Side-chain changes in a minibinder against a nucleotidyl transferase domain

The target was a polymerase nucleotidyl transferase domain-containing protein, and the sequence used may represent just one domain of it.

Target sequence: MSKQLDKTNILNYLKEHYFEFKDKYDIDSLYLFGSFARNEQSVDSDVDLLVEFKKTPDLLTFIELEEYLSTLLQSSVDLVPKRKLKAEIRDQILKEAIAI

Starting sequence of the 93-residue helical minibinder: SMTVAEKKAMLLSNLIKSLKQAQKWYNRYLDEYKAAGEKDPEILAILHTIERIMSAWRAVYKQVEKAGTHEALDELEAQIFALNDELIPIMFN

Folding the sequences together gives this model.
Amino acid sequence: MSKQLDKTNILNYLKEHYFEFKDKYDIDSLYLFGSFARNEQSVDSDVDLLVEFKKTPDLLTFIELEEYLSTLLQSSVDLVPKRKLKAEIRDQILKEAIAI
Amino acid sequence: SMTVAEKKAMLLSNLIKSLKQAQKWYNRYLDEYKAAGEKDPEILAILHTIERIMSAWRAVYKQVEKAGTHEALDELEAQIFALNDELIPIMFN
């Protein structure tokens, strides 16, 4: 079995490329959360990323970013706008979230 | 400059991607609806809105397949963008 993704290598890959895509997609902040942030991922876990934009993107731009991140990490990325977190879950996710 | 065939392929590809995104948000709100006891009328309205958008996109998909002119494709593209505008608040607000 090949080396699996983990929290450390996801953070390294994202940080190495962040400057390149942050400006292109008008990103204000990006965070890792979910099973990878907690080191509880399984073989098929999605990479959960929390995003804030300086200006709301159109739908196709949002999709392009999610696809870019999936390609960069060679894994399925679930990109979630920060404002759309439920209040109940928001506090828990923000405690575990790791800023890029 | 795109040919009619190239524009059709682009619009069909974009529609498939948009439908996949809408399905993800539908599933997300469905989970929220179930967690709230399947009674929250605001979440139910959002689910119905997403279903309507997806149904409209599927109808536009069929019309794109039949279109033979740039003018017809431009009109269909405008309909797609209008539906994009309806989905964006659901994802961000």
């Amino acid at each position: 079995m090949s080396k699996q993704l983990d929290k450390t290598n996801i953070l390294n890959y994202l940080k190495e490329h962040y400057f390149e895509f942050k400006d292109k997609y008008d990103i204000d902040s990006l965070y890792l959360f979910g099973s990878f942030a907690r080191n509880e991922q399984s073989v098929d876990s999605d990479v959960d990323l929390l995003v804030e934009f300086k200006k709301t993107p159109d739908l196709l731009t949002f999709i392009e970013l999610e696809e870019y991140l999936s390609t960069l990490l060679q894994s399925s990325v679930d990109l979630v706008p920060k404002r759309k977190l439920k209040a109940e879950i928001r506090d828990q996710i923000l405690k575990e979230a790791i800023a890029i | 400059s795109m040919t009619v065939a190239e524009k059709k392929a682009m619009l069909l590809s974009n529609l498939i991607k948009s439908l996949k995104q809408a399905q993800k948000w539908y599933n997300r709100y469905l989970d929220e609806y179930k967690a709230a006891g399947e009674k929250d009328p605001e979440i139910l309205a959002i689910l119905h809105t997403i279903e309507r958008i997806m149904s409209a996109w599927r109808a536009v998909y069929k019309q794109v397949e039949k279109a033979g002119t740039h003018e017809a494709l431009d009109e269909l593209e405008a309909q797609i963008f209008a539906l994009n505008d309806e989905l964006i608040p659901i994802m961000f607000n």

The site on the target had a hydrophobic patch formed by Leu59, Leu60, Phe62 and Ile63 on a helix, together with Phe53, Pro57 and Pro81. It also included acidic residues, among them Glu66, Glu67 and Asp78, and a loop carrying the basic Arg83, Lys84 and Lys86. Nothing here was measured: the structures and binding effects are computed predictions, best taken as plausible estimates. Each step changed the parent sequence, meaning the best design up to that point.

Step 1. S18F/M91D was predicted to impair binding severely. In the parent, Ser18 on helix 1 grazed the target's Leu59, Leu60 and Ile63, while Met91 on helix 3 lay against Leu59 and Phe62. The variant could not be placed reliably. A bulky ring may have crowded the interface, or a carboxylate may have been costly to bury, but the two effects could not be separated.

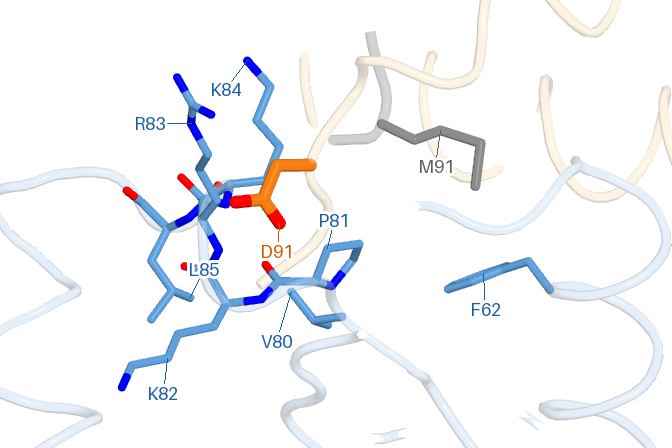
M91D overlaid on the parent's pose, with the old side chain gray, the new one orange, and target residues including Phe62, Pro81 and Lys84 blue. The close-ups each come from a single predicted structure, whose polar contacts are dashed; the text counts only contacts that most of the models share.

Step 2. With K24G, predicted affinity decreased sharply. The binder's Lys24, on helix 1, had formed a salt bridge with the target's Glu66, and no dependable complex emerged without it. Glycine removes the charge and also tends to destabilize helices, so either loss could have mattered.

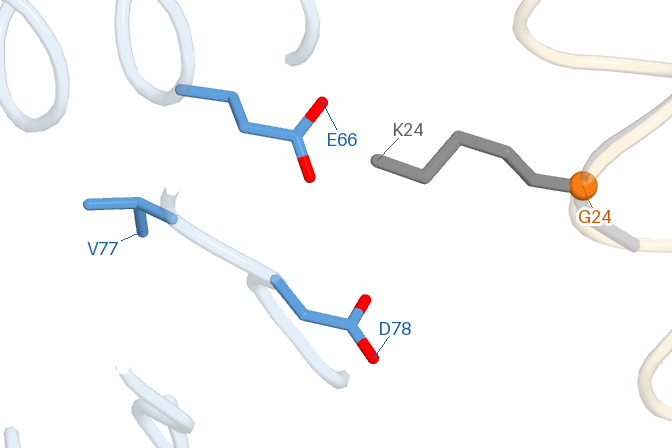
K24G on the parent's pose, beside target residues Glu66, Val77 and Asp78.

Step 3. S18A underperformed badly in silico. The binder's Ser18 had made only glancing contact with the target's hydrophobic helix, and alanine usually suits both helices and nonpolar surroundings. The binding mode nevertheless became uncertain, a result the contacts did not explain.

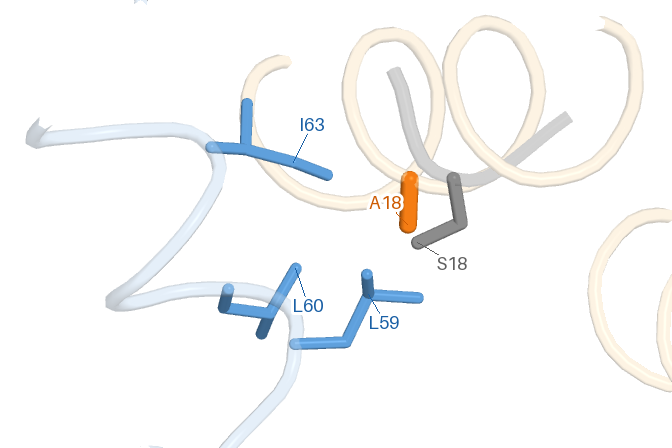
S18A with the target's Leu59, Leu60 and Ile63.

Step 4. The Y29Q/L87V variant was predicted to bind far worse. On the binder, Tyr29 of helix 1 had hydrogen-bonded to target Lys84, and Leu87 of helix 3 had rested on target Leu59. Both replacements were shorter and may have failed to reach these partners, although there was no trustworthy structure in which to check.

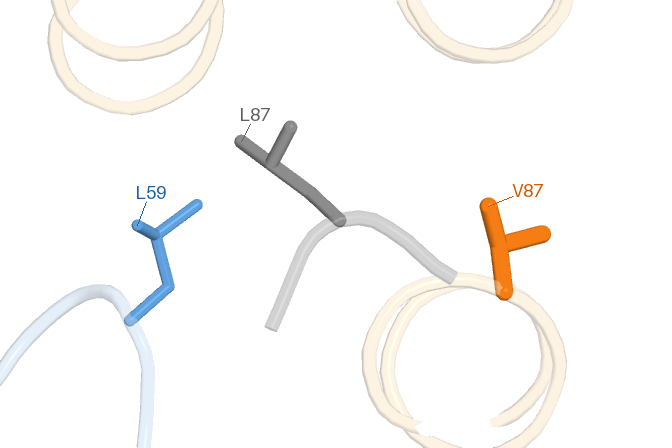
L87V superimposed on the parent's pose, next to target Leu59.

Step 5. K24R/E32L was predicted to be highly damaging. These helix 1 positions had each met a charged target residue, Lys24 pairing with Glu66 and Glu32 lying against Lys86. Arginine preserved a positive charge in a different shape, whereas leucine removed a negative charge near the basic loop. The complex was poorly defined, and this step alone could not apportion the loss.

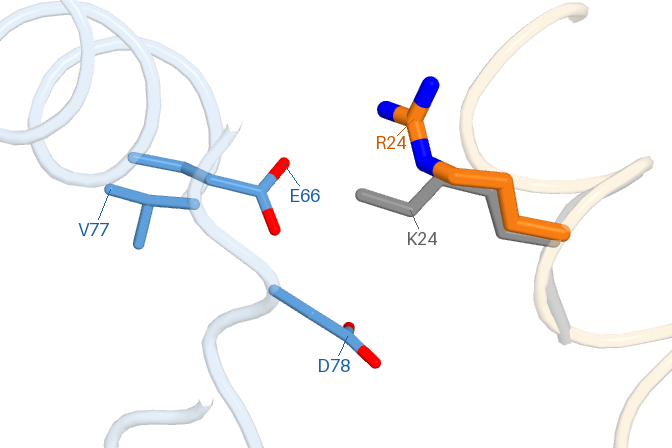
K24R laid onto the parent's pose near the target's Glu66, Val77 and Asp78.

Step 6. N93Q greatly decreased predicted affinity. Asn93, the binder's last residue, sat in a loop and only brushed the target's Arg83 and Lys84. Glutamine carries the same amide one methylene farther out, and such light contacts gave no clear reason why the variant lacked a credible docking position.

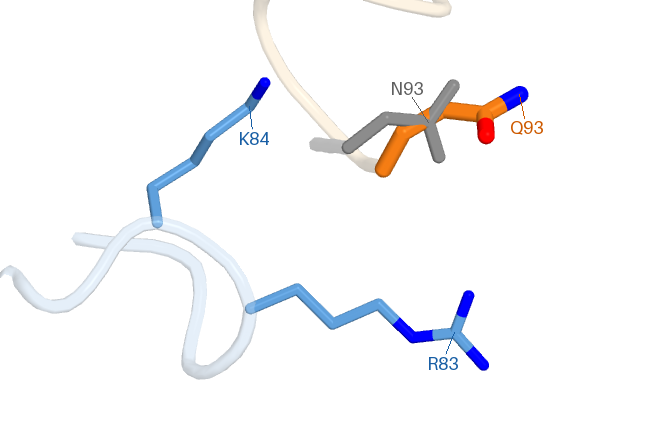
N93Q alongside target residues Arg83 and Lys84.

Step 7. E32V was predicted to impair binding strongly. The binder's Glu32 had leaned on target Lys86, and with valine the arrangement of the two chains was unresolved. Valine, like the leucine tried earlier, removed an acid facing a basic loop, which may have weakened electrostatic attraction. Its branched shape is also less suited to a helix.

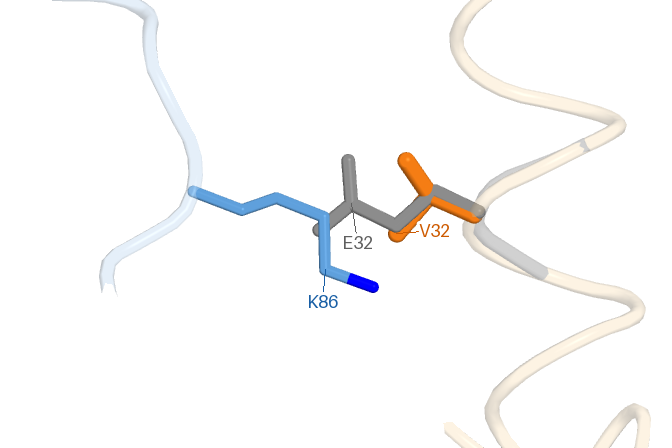
E32V on the parent's pose, with target Lys86.

Step 8. K17G/W25G underperformed the parent sequence by a wide margin in silico. The binder's Lys17 had lain along target Ile63 and formed a salt bridge with Glu67, while its Trp25 had covered target Pro81 and Lys84. No reliable complex was obtained. The two glycines stripped away these side chains and probably loosened helix 1 as well.

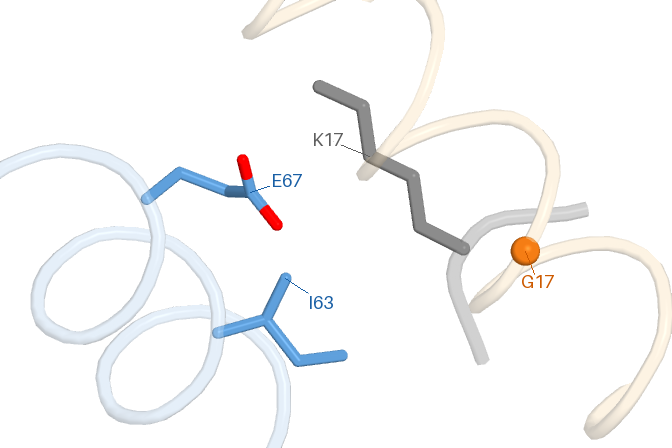
K17G with the target's Ile63 and Glu67.

Step 9. K24R on its own was predicted to bind much worse. Arg24 kept the salt bridge to target Glu66, but the binder shifted: its Lys17 left target Ile63, its Gln21 lost a hydrogen bond to Glu66, and its Asn84 came away from Leu59. Positive charge was apparently not enough, perhaps because the broad guanidinium group needed a different geometry from lysine's compact amine.

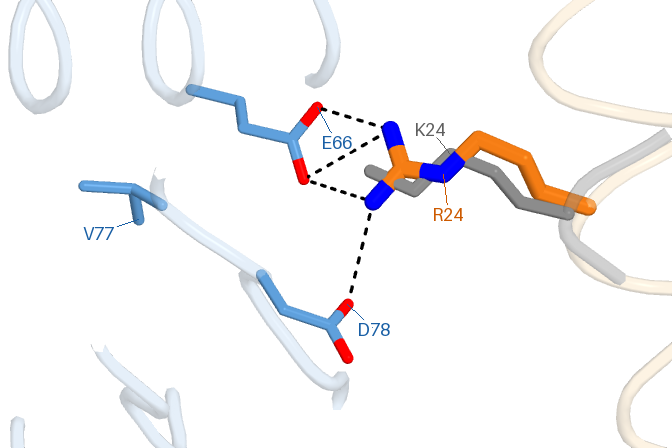
K24R facing target residues Glu66, Val77 and Asp78.

Step 10. Predicted affinity decreased steeply with S18N/N93T. Both original binder residues had touched the target only lightly, Ser18 at the hydrophobic helix and Asn93 at the basic loop, yet the variant had no convincing placement. Every variant at either position fared poorly, for reasons that these contacts did not reveal.

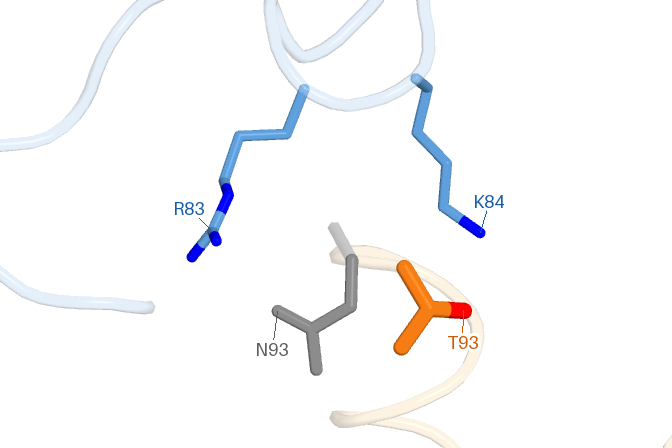
N93T near the target's Arg83 and Lys84.

Step 11. W25F was predicted to be very damaging. The binder's Trp25 had spread over target Pro81 and Lys84, and the phenylalanine variant could not be docked with any certainty. An aromatic ring alone therefore seemed insufficient, and the larger surface of the indole may have been needed to span both partners.

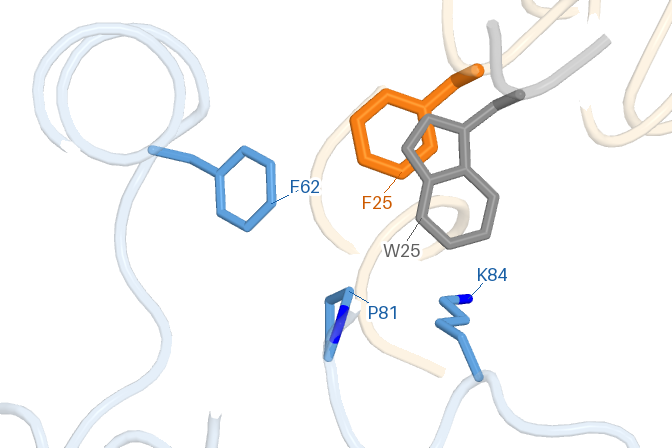
W25F among target residues Phe62, Pro81 and Lys84.

Step 12. K17R/M91Y was predicted to bind worse, though less drastically than the preceding variants. The binder's Arg17 retained contact with target Ile63 and the salt bridge to Glu67. Its Tyr91, however, lay on target Pro81 and Lys84, whereas methionine had covered Leu59 and Phe62. Binder residues Ile90 and Tyr91 gained backbone hydrogen bonds to Lys84, while Gln21 lost its bond to Glu66. The new bonds may not have repaid the lost hydrophobic packing, but neither change was tested alone.

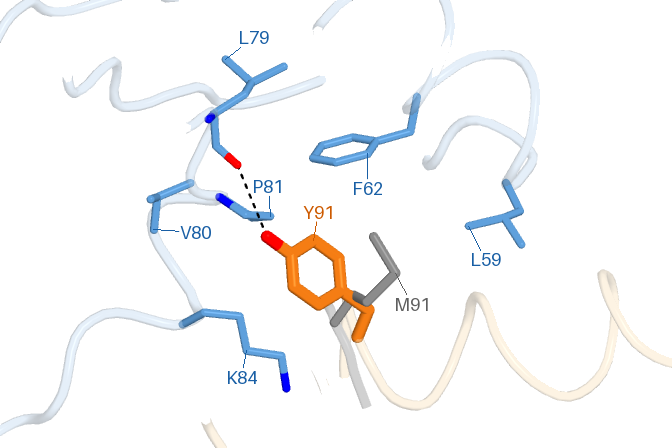
M91Y with target residues including Leu59, Phe62, Pro81 and Lys84.

Step 13. K24Y was predicted to impair binding heavily. Tyrosine could not reproduce the salt bridge from binder Lys24 to target Glu66, and the variant's position on the target was uncertain. Together with the glycine and arginine results, this suggested that both the charge and the slender shape of lysine mattered.

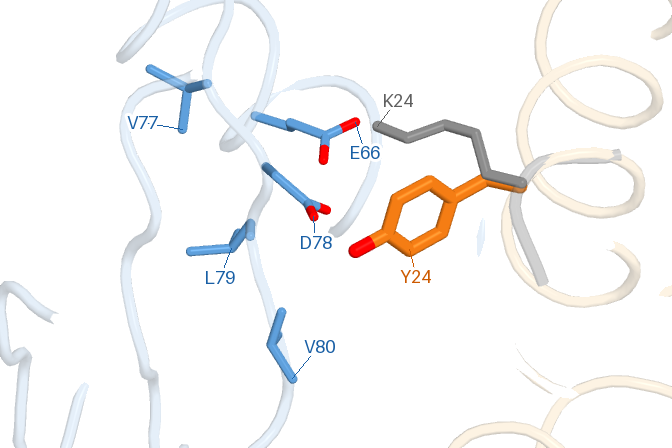
K24Y overlaid on the parent's pose, near target Glu66, Asp78 and Leu79.

Step 14. F92A caused a large decrease in predicted affinity. Phe92, on the binder's helix 3, had nestled among the target's Phe53, Thr56, Pro57, Phe62 and Pro81. Alanine's methyl group could hardly fill that space, and no well-defined complex remained, consistent with the ring serving as a hydrophobic anchor.

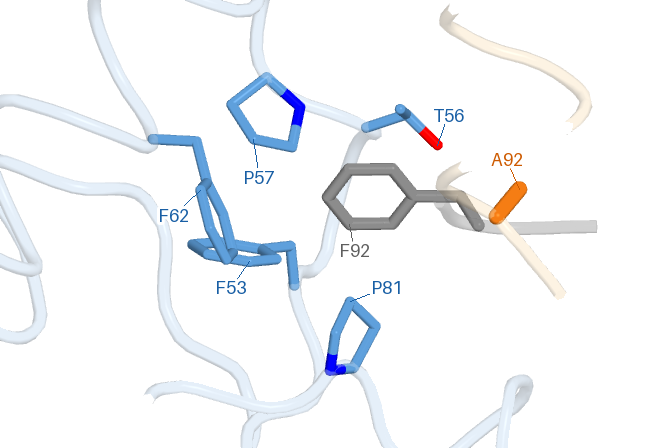
F92A on the parent's pose, amid target Phe53, Thr56, Pro57, Phe62 and Pro81.

Step 15. F81Y was predicted to improve binding, and the variant became the parent sequence. Phe81, on the binder's helix 3, had made no consistent target contact, and tyrosine just reached target Leu60. Over on helix 1, Trp25 and Tyr29 gained packing against target Arg83, and Glu32 formed a salt bridge with it. The added hydroxyl may have acted indirectly by altering how the binder sat, since its own contact explained little.

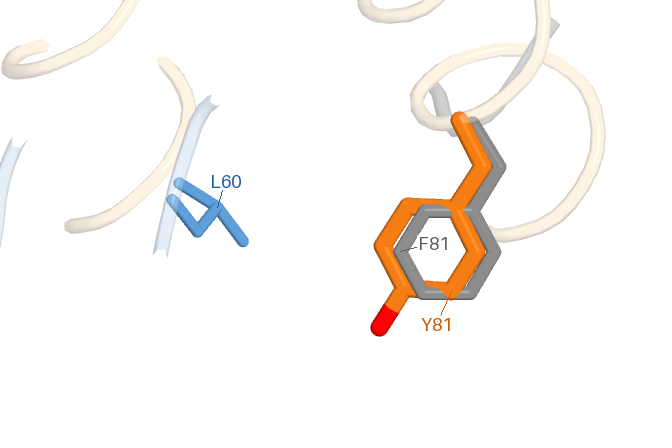
F81Y beside the target's Leu60.

Step 16. R28K/Y81F was predicted to bind far worse than the new parent, so Tyr81 stayed. Arg28, on the binder's helix 1, had formed a salt bridge with target Asp78, which the shorter lysine may have struggled to reach. The other change undid the previous step, removing the tyrosine that grazed target Leu60. The variant lacked a dependable structure, and both changes could have contributed.

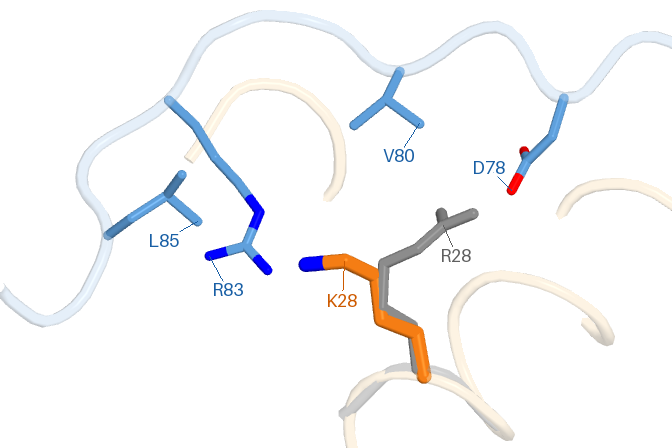
R28K superimposed on the parent's pose, with target Asp78, Val80, Arg83 and Leu85.

Step 17. R28Y/N84G outperformed the parent sequence in silico, and both changes were kept. The binder's Tyr28 gave up the salt bridge to target Asp78, instead lying against Lys84 and Lys86 and hydrogen-bonding to the Lys84 backbone. On helix 3, Gly84 only skimmed target Leu59, where asparagine had packed, while Tyr81 settled onto target Leu60. The binder's Trp25, Tyr29 and Glu32 lost their Arg83 contacts, but Trp25 now packed against target Lys84 and Tyr29 hydrogen-bonded to it. A ring may have suited the long lysine side chains, or glycine may have let helix 3 approach more closely; neither was tested separately.

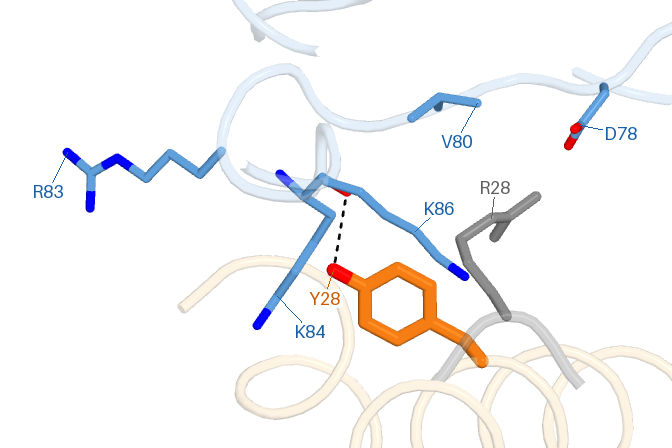
R28Y with the target's Asp78, Val80, Arg83, Lys84 and Lys86.

The best design overall carried R28Y/F81Y/N84G. It was predicted to bind far better than the starting design, and its interface was modelled with confidence.

Final sequence: SMTVAEKKAMLLSNLIKSLKQAQKWYNYYLDEYKAAGEKDPEILAILHTIERIMSAWRAVYKQVEKAGTHEALDELEAQIYALGDELIPIMFN

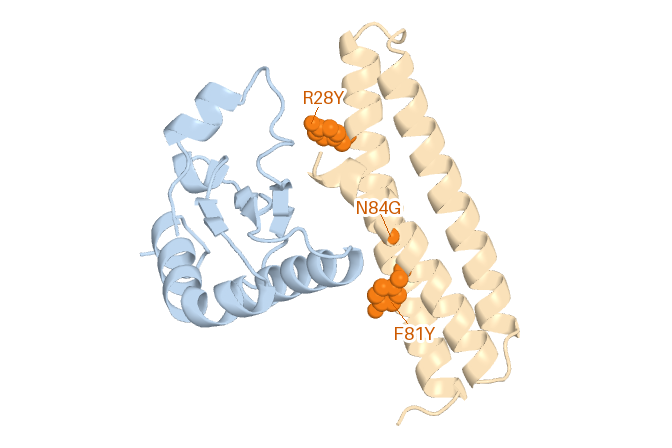
The whole final complex, with the target pale blue, the binder pale orange and the side chains that differ from the start as orange spheres.

For the target's hydrophobic patch, the predictions favored broad nonpolar coverage. The binder's Phe92 supplied a large ring, while Trp57, Leu87, Ile88 and Met91 gathered around target Leu59. Binder Asn14 and Tyr81 met target Leu60, with tyrosine preferred to phenylalanine at position 81, and binder Gln21 lay across the patch while hydrogen-bonding to target Glu66. Several of these roles rested on modelled contacts alone.

Opposite the acidic residues, the favored design had lysines. Its Lys17 paired with target Glu67, and its Lys24 reached Glu66, Asp78 and the Leu79 backbone in the final complex. Opposite the basic loop, it had large aromatic residues at Trp25, Tyr28 and Tyr29, plus Asp31 paired with target Lys86. Glutamate was preferred to valine at binder position 32, although it ended up near the like-charged target Glu88.

The predictions argued against shrinking the binder's Trp25 or Phe92, replacing Lys24 even with arginine, and assuming that lightly contacting residues such as Ser18 and Asn93 were free to vary. Variants with glycine on the contact face of helix 1 fared poorly, whereas glycine at position 84 was accommodated alongside Tyr28.